Substitutions in an antibody Fv directed at the transcriptional regulatory protein BasR

Target, BasR from Pirellulaceae (possibly a single domain): MSSKTASSTVIVLVEDDDVDALLFERTLAGCDGSYELHVHCTLESAMQWIEQHHCDVVLLDYSLPDSFGLDGLRRLQSRFARLPVVMLTGLDDPQAAIDAHDHGATDYLVKGIVPSSELDQTLQRAARGARLAVADK

Starting Fv, numbered sequentially along each chain: VH: EVQLVESGGGLVQPGGSLRLSCAASGFTFDESVMHWVRQAPGKGLEWVARIVPIADLIRYADSVKGRFTISADTSKNTAYLQMNSLRAEDTAVYYCSRNDIYGPHFMDVWGQGTLVTVSS VL: DIQMTQSPSSLSASVGDRVTITCRASQDILYKLAWYQQKPGKAPKLLIYSATSLESGVPSRFSGSRSGTDFTLTISSLQPEDFATYYCQQRHRLPFTFGQGTKVEIK

A model of the two together, with the target as the first chain:
Amino acid sequence: MSSKTASSTVIVLVEDDDVDALLFERTLAGCDGSYELHVHCTLESAMQWIEQHHCDVVLLDYSLPDSFGLDGLRRLQSRFARLPVVMLTGLDDPQAAIDAHDHGATDYLVKGIVPSSELDQTLQRAARGARLAVADK
Amino acid sequence: EVQLVESGGGLVQPGGSLRLSCAASGFTFDESVMHWVRQAPGKGLEWVARIVPIADLIRYADSVKGRFTISADTSKNTAYLQMNSLRAEDTAVYYCSRNDIYGPHFMDVWGQGTLVTVSS
Amino acid sequence: DIQMTQSPSSLSASVGDRVTITCRASQDILYKLAWYQQKPGKAPKLLIYSATSLESGVPSRFSGSRSGTDFTLTISSLQPEDFATYYCQQRHRLPFTFGQGTKVEIK
Repeated sequence: MSSKTASSTVIVLVEDDDVDALLFERTLAGCDGSYELHVHCTLESAMQWIEQHHCDVVLLDYSLPDSFGLDGLRRLQSRFARLPVVMLTGLDDPQAAIDAHDHGATDYLVKGIVPSSELDQTLQRAARGARLAVADK
Repeated sequence: EVQLVESGGGLVQPGGSLRLSCAASGFTFDESVMHWVRQAPGKGLEWVARIVPIADLIRYADSVKGRFTISADTSKNTAYLQMNSLRAEDTAVYYCSRNDIYGPHFMDVWGQGTLVTVSS
Repeated sequence: DIQMTQSPSSLSASVGDRVTITCRASQDILYKLAWYQQKPGKAPKLLIYSATSLESGVPSRFSGSRSGTDFTLTISSLQPEDFATYYCQQRHRLPFTFGQGTKVEIK
């Protein structure tokens, strides 16, 4: 983590619900960390963007117009093997949190209750882990 | 006390206009999702439109797009539904309802409804 | 649009009966379903959110369950005040569609 490079961690949020995206943006704005956020309403739009631009962490909603359940996680991992993926679940999706953990997501967050400090820690941890994995290669 | 009070309903000819109001109290209006839901006489419920006032995020049902406009005035804690080009099939009791942006609850507060009759 | 199909459209039951109302979504909506009660001349009232969670102040005789895209509202012992029409609603994708309703008559 160099202070001489862009200090912002680049986040891609894949979320088609505009209220959930708004809540995430507000929570992220309360974080101490420096973030550059890019929001996409479909998984395919997000993946096309990631092919052309740097991305440190993907936040992936469990249900999108073009993916459902763990399908999106598997598609991202297949296409971007080292990219950290944090799954987003709702309070009304308790099984989604369990499934994400069991199937290799980097982490998961529950929408609506995650405070800015927890979001910040989760994003920094995911981004740091990816950088360490790349350096080992 | 959490309350929603609708007003502005009435009788109107086809092609006419009405403006409905939903006055809110007892909760943080800005951080709410405000909905309009209608019910034709003897029929079920149909979601019409919603606004999130803090971010002016607006969505409509296809049946009303281009004819209805939802808005909010945060200084008055009031949501509005401007209904233009009214049709007979718009005849219904119009309810406002809300949920906050944080939790999984959906439409946990409802007003009493206001009747709109579109009669040729 | 996600279609919500309720059954039955109406039923008659006696006080004390167990009543079951079902709602089927046309696609997977996870647990993103609510149940409402509406009495004649009144606004709907939220009973169950997230398919299975009881709203505050709602009697414990009401419960909700999910099996895939099939959702069930159960009233374990019907009371006279439970005469109403019941609606399910999905909140997974816009437009937030309702089932057509189930009218419960006590006779």

All structures and binding outcomes here are computational predictions, and none is an experimental measurement.

Step 1. With D to S at position 28 of VL (CDR-L1), the design ranks about level with the starting sequence. Both side chains rest against target F68, suggesting that this contact needs no negative charge. VL Y31 also picks up target P94, but the substitution is not kept.

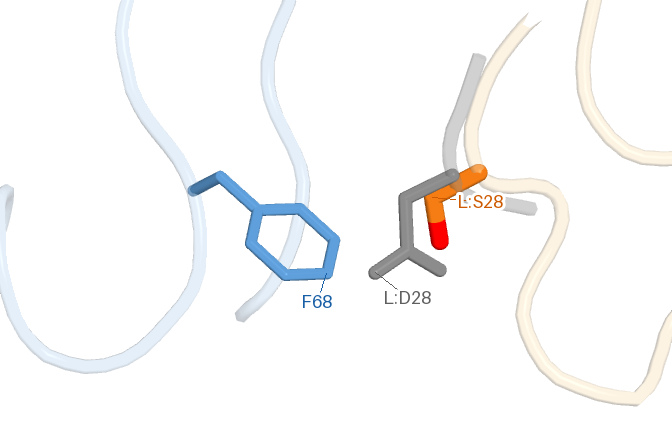
D to S at VL position 28 beside target F68, with the old side chain in gray, the new one in orange and the target in blue. The close-ups each come from a single predicted structure, whose polar contacts are dashed; some don't hold up in repeat predictions, and the text doesn't count them.

Step 2. Two VL substitutions, S to Y at position 50 and R to M at position 93, rank far lower and leave no reliable model of the complex. S50 lay against target D92, while R93 formed a salt bridge with target D16 and a hydrogen bond to the L64 backbone. Methionine can make neither, and tyrosine may crowd D92, but the two effects cannot be separated.

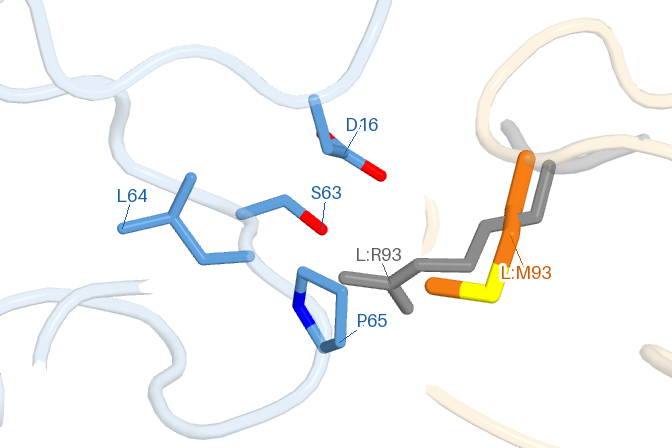
R to M at VL position 93, with target D16, S63, L64 and P65.

Step 3. L to N at position 57 of VH, with R to H at position 91 of VL, also ranks far lower, and the binding mode becomes uncertain. VH L57 covered target D18 and L22, and VL R91 paired with target D92. Losing either the nonpolar cover or the full positive charge could be responsible.

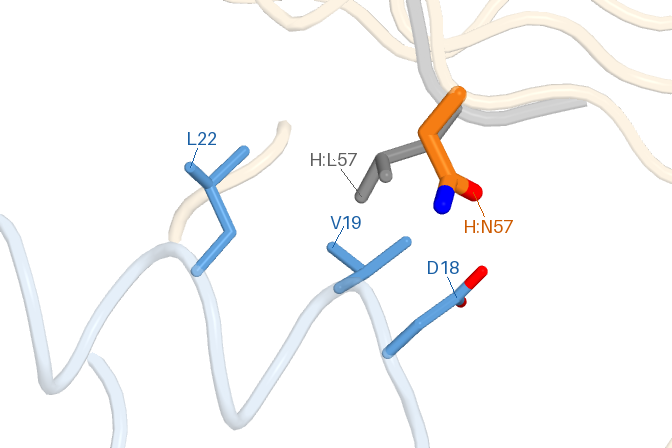
L to N at VH position 57, overlaid on the parent pose near target D18, V19 and L22.

Step 4. Combining I to L at position 54 and H to R at position 105, both in VH, ranks higher. Isoleucine only grazed target L22 and R26, whereas leucine settles against R26. Histidine had no stable contact, but arginine bridges target D17 and D20 and touches V19, a plausible fit to this acidic patch. VH I101 gains target L23, and VH E31 loses its salt bridge to target R26. Neither substitution is tested alone, and both enter the parent sequence.

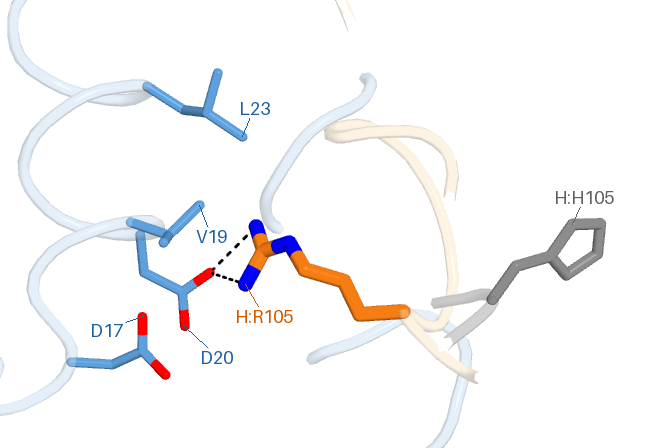
H to R at VH position 105, with target D17, V19, D20 and L23.

Step 5. P to Y at position 104 of VH (CDR-H3) leaves the rank essentially unchanged. Proline scarcely reached target L91, while tyrosine lies along G90, L91 and D92 and hydrogen bonds to the backbone of L91 and K111. However, VH R105 loses its contacts with target D17, V19 and D20, which may cancel the gain. The parent sequence stands.

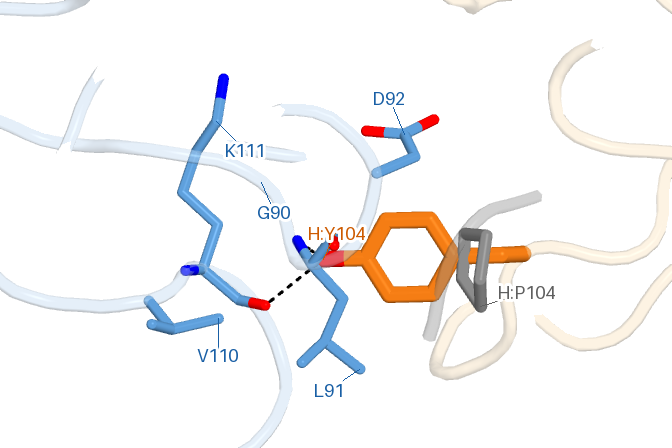
P to Y at VH position 104, with target G90, L91, D92, V110 and K111.

Step 6. A to G at position 55 and P to Y at position 104 of VH, together with H to L at position 92 of VL, rank higher. VH Y104 again makes its backbone hydrogen bonds, and VH R105 again loses its contacts. VH G55 largely withdraws from target L22, VL L92 gives up a hydrogen bond to target S63, and VL K32 gains a salt bridge to target D92. Since tyrosine alone was neutral, the benefit presumably involves the other substitutions or the combination. All three are carried forward.

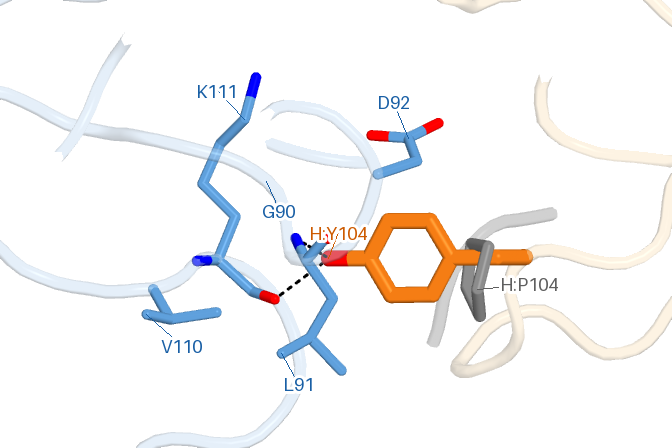
P to Y at VH position 104, shown among target G90, L91, D92, V110 and K111.

Step 7. The design ranks about the same after D to I at position 30 of VH (CDR-H1). Neither residue holds a contact with the target, which probably explains the tolerance. Aspartate is retained.

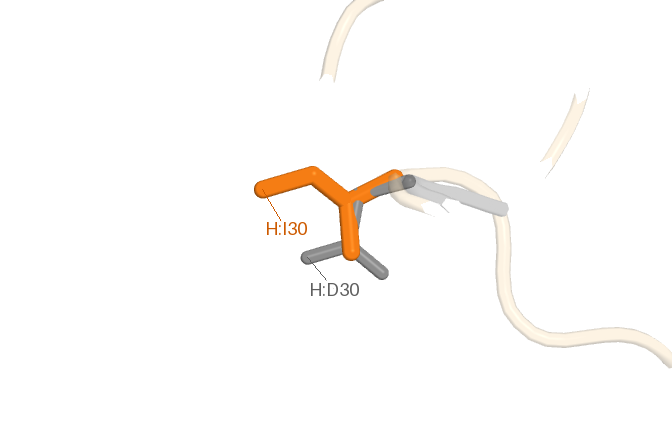
D to I at VH position 30, with no target residue near enough to draw.

Step 8. I to Y at position 101 of VH (CDR-H3) ranks far lower. Isoleucine sat against both V19 and L23 on the target helix. Tyrosine keeps L23 and adds a hydrogen bond to target R26, but loses V19. A compact, branched side chain appears to suit this nonpolar pair better than a long polar ring.

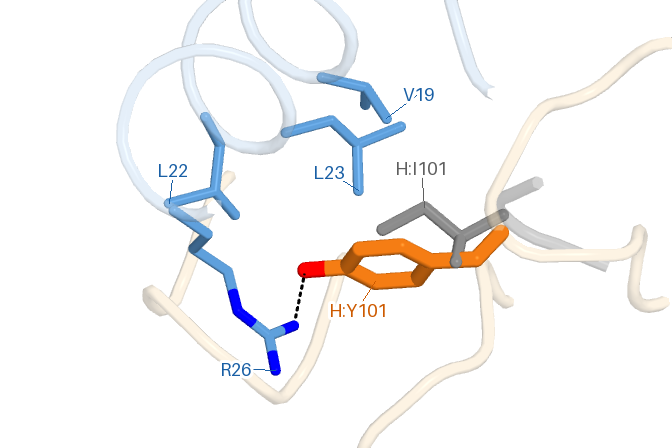
I to Y at VH position 101, with target V19, L22, L23 and R26.

Step 9. In VH, L to N at position 57 plus Y to R at position 104 ranks far lower, with no dependable pose. L57 spanned target D18, V19 and L22, while Y104 lay against target L91 and D92 and bonded to the nearby backbone. Both contact surfaces become more polar, and either change may contribute.

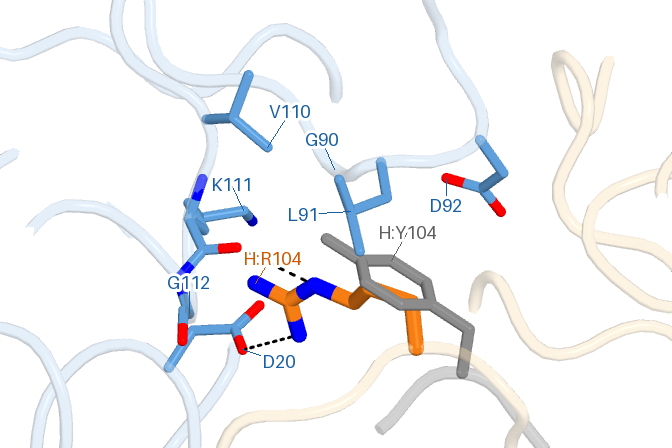
Y to R at VH position 104, with target residues including D20, L91, D92 and K111.

Step 10. L to F at position 54 and Y to R at position 104 of VH, with D to F at position 28 of VL, rank lower. The phenylalanines keep the existing partners, target L22 and R26 for VH F54 and target F68 for VL F28. VH R104 retains only target L91, losing D92 and the backbone hydrogen bonds, and VL R91 loses its salt bridge to D92. The contacts point toward the arginine, though it is not isolated.

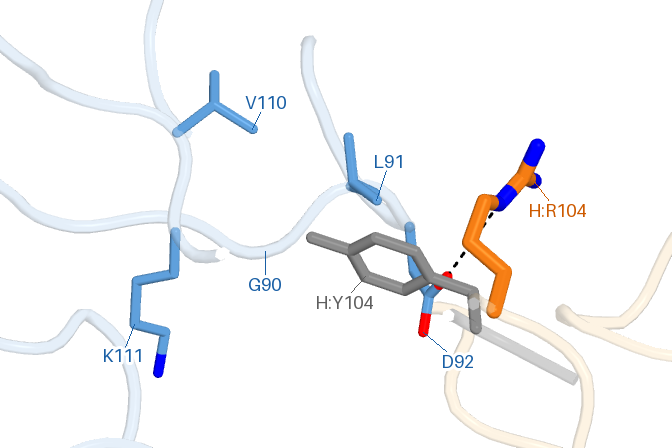
Y to R at VH position 104, beside target G90, L91, D92, V110 and K111.

Step 11. R to K at position 50 of VH, alongside L to R at position 30 and S to D at position 50 of VL, ranks far lower and cannot be placed with confidence. VH R50 paired with target D18, VL L30 nestled against target Y62, F68 and D93, and VL S50 hydrogen bonded to target D92. A shorter basic side chain, a charge beside aromatic rings and an acid facing an acid are all possible liabilities.

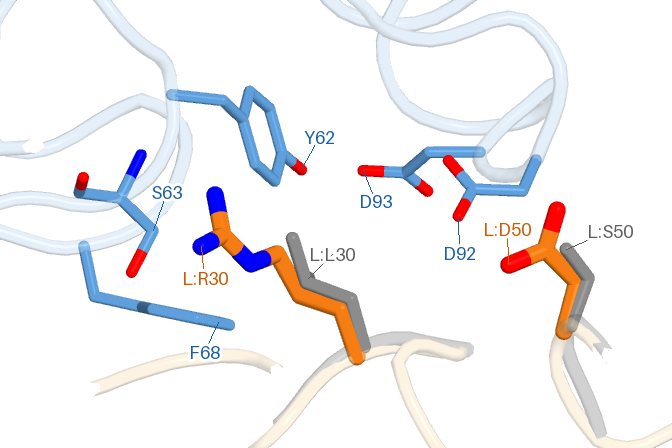
L to R at VL position 30 and S to D at VL position 50, overlaid on the parent pose near target Y62, F68, D92 and D93.

Step 12. On its own, V to G at position 33 of VH (CDR-H1) ranks higher and joins the parent sequence. Valine touched target V19 in the starting design, but by now it has no persistent contact, and glycine has none either. The contacts do not explain the gain, although removing the side chain might give neighboring loops room.

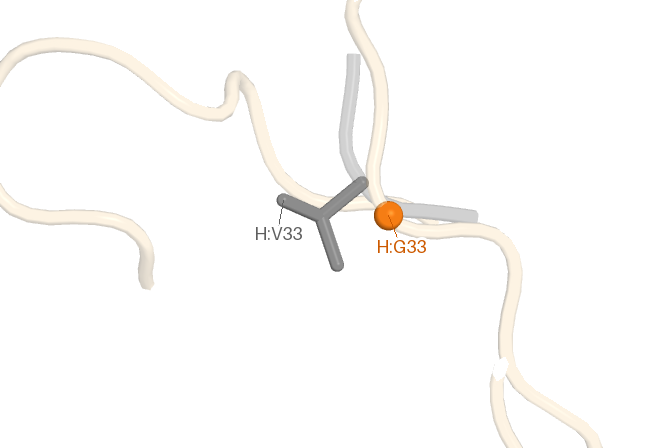
V to G at VH position 33, with no target residue within drawing range.

Step 13. The rank falls far lower with L to R at position 54 of VH and D to G at position 28 of VL. VH R54 loses target L22 and brings a positive charge close to target R26, while VL G28 nearly leaves target F68. VL K32 also approaches the like-charged target K111. New hydrogen bonds from VH Y102 and VL R93 do not compensate. Repulsion is a likely factor, but the glycine may contribute too.

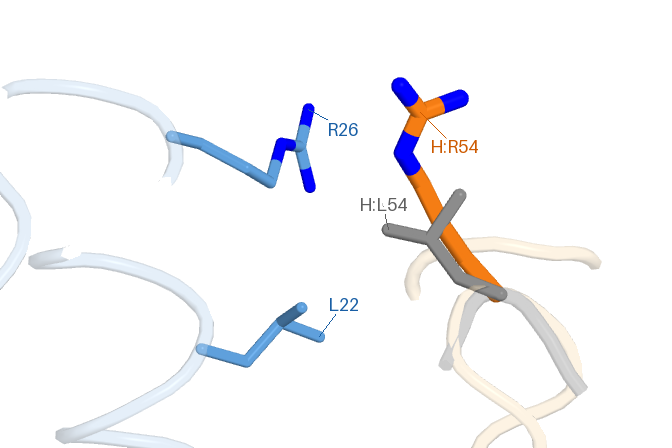
L to R at VH position 54, with target L22 and R26.

Step 14. E to D at position 31 and M to I at position 34 of VH make no appreciable difference to the rank. Neither position engages the target steadily before or after, E31 having lost its salt bridge in step 4. These conservative substitutions are not adopted.

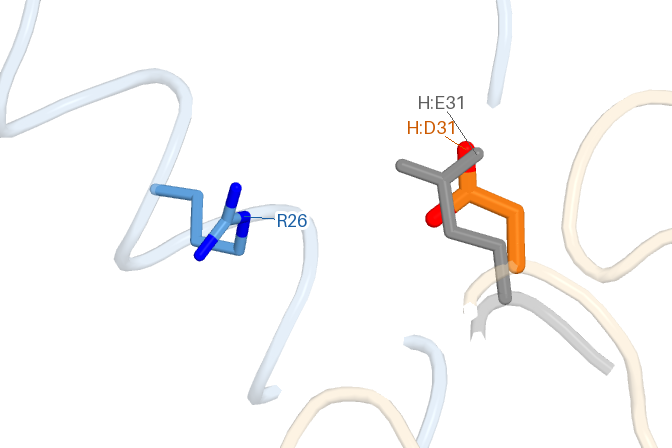
E to D at VH position 31, with target R26.

Step 15. Pairing V to E at position 52 with Y to R at position 104, both in VH, ranks far lower. Valine only brushed target V19, and glutamate now presses against it, placing an acid on a nonpolar residue in an already acidic region. R104 again keeps target L91 but loses D92. Either may be costly.

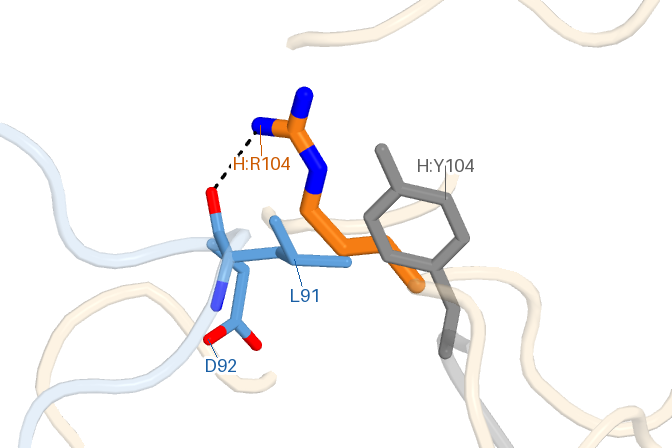
Y to R at VH position 104, next to target L91 and D92.

Step 16. L to S at position 57 of VH (CDR-H2) ranks far lower. Leucine covered target D18, V19 and L22, whereas serine loses V19 and hardly reaches the other two. This single substitution suggests that the site needs nonpolar bulk, consistent with the asparagine variants of steps 3 and 9.

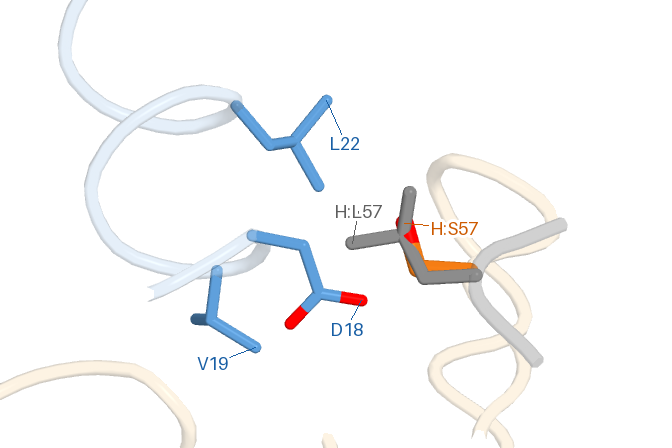
L to S at VH position 57, with target D18, V19 and L22.

The best design is that of step 12, which ranks far higher than the start and has a confidently predicted interface. It carries G33, L54, G55, Y104 and R105 in VH and L92 in VL. In its model, VH R105 again bridges target D17 and D20.

Final sequence: VH: EVQLVESGGGLVQPGGSLRLSCAASGFTFDESGMHWVRQAPGKGLEWVARIVPLGDLIRYADSVKGRFTISADTSKNTAYLQMNSLRAEDTAVYYCSRNDIYGYRFMDVWGQGTLVTVSS VL: DIQMTQSPSSLSASVGDRVTITCRASQDILYKLAWYQQKPGKAPKLLIYSATSLESGVPSRFSGSRSGTDFTLTISSLQPEDFATYYCQQRLRLPFTFGQGTKVEIK

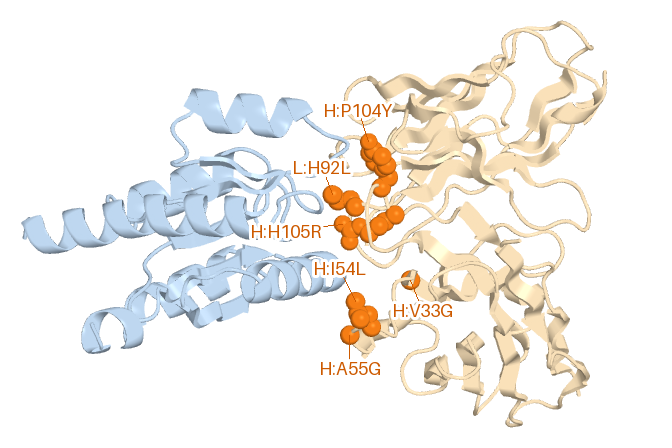
The final complex, with the target in pale blue, the Fv in pale orange and side chains that differ from the start as orange spheres.

The predictions favor a binder that covers the target helix at V19, L22 and L23 with nonpolar side chains. Single substitutions support leucine at VH 57 and isoleucine at VH 101, with VH L54 and Y102 completing the cover. The surrounding target aspartates are met by basic residues: VH R50 and R59 at D18, VH R105 at D17 and D20, VL R93 at D16, and VL K32 at D92. On the target loops, the favored design places VH Y104 against L91 and D92, a small hydrogen-bonding VL S50 at D92, and VL L30 against Y62 and F68. Away from direct contact, glycine is preferred to valine at VH 33.

The predictions disfavor small polar residues at VH 57 and tyrosine at VH 101. On evidence from combined substitutions only, they also argue against arginine at VH 54 or 104, acids at VH 52 or VL 50, and replacing the arginines that face target aspartates.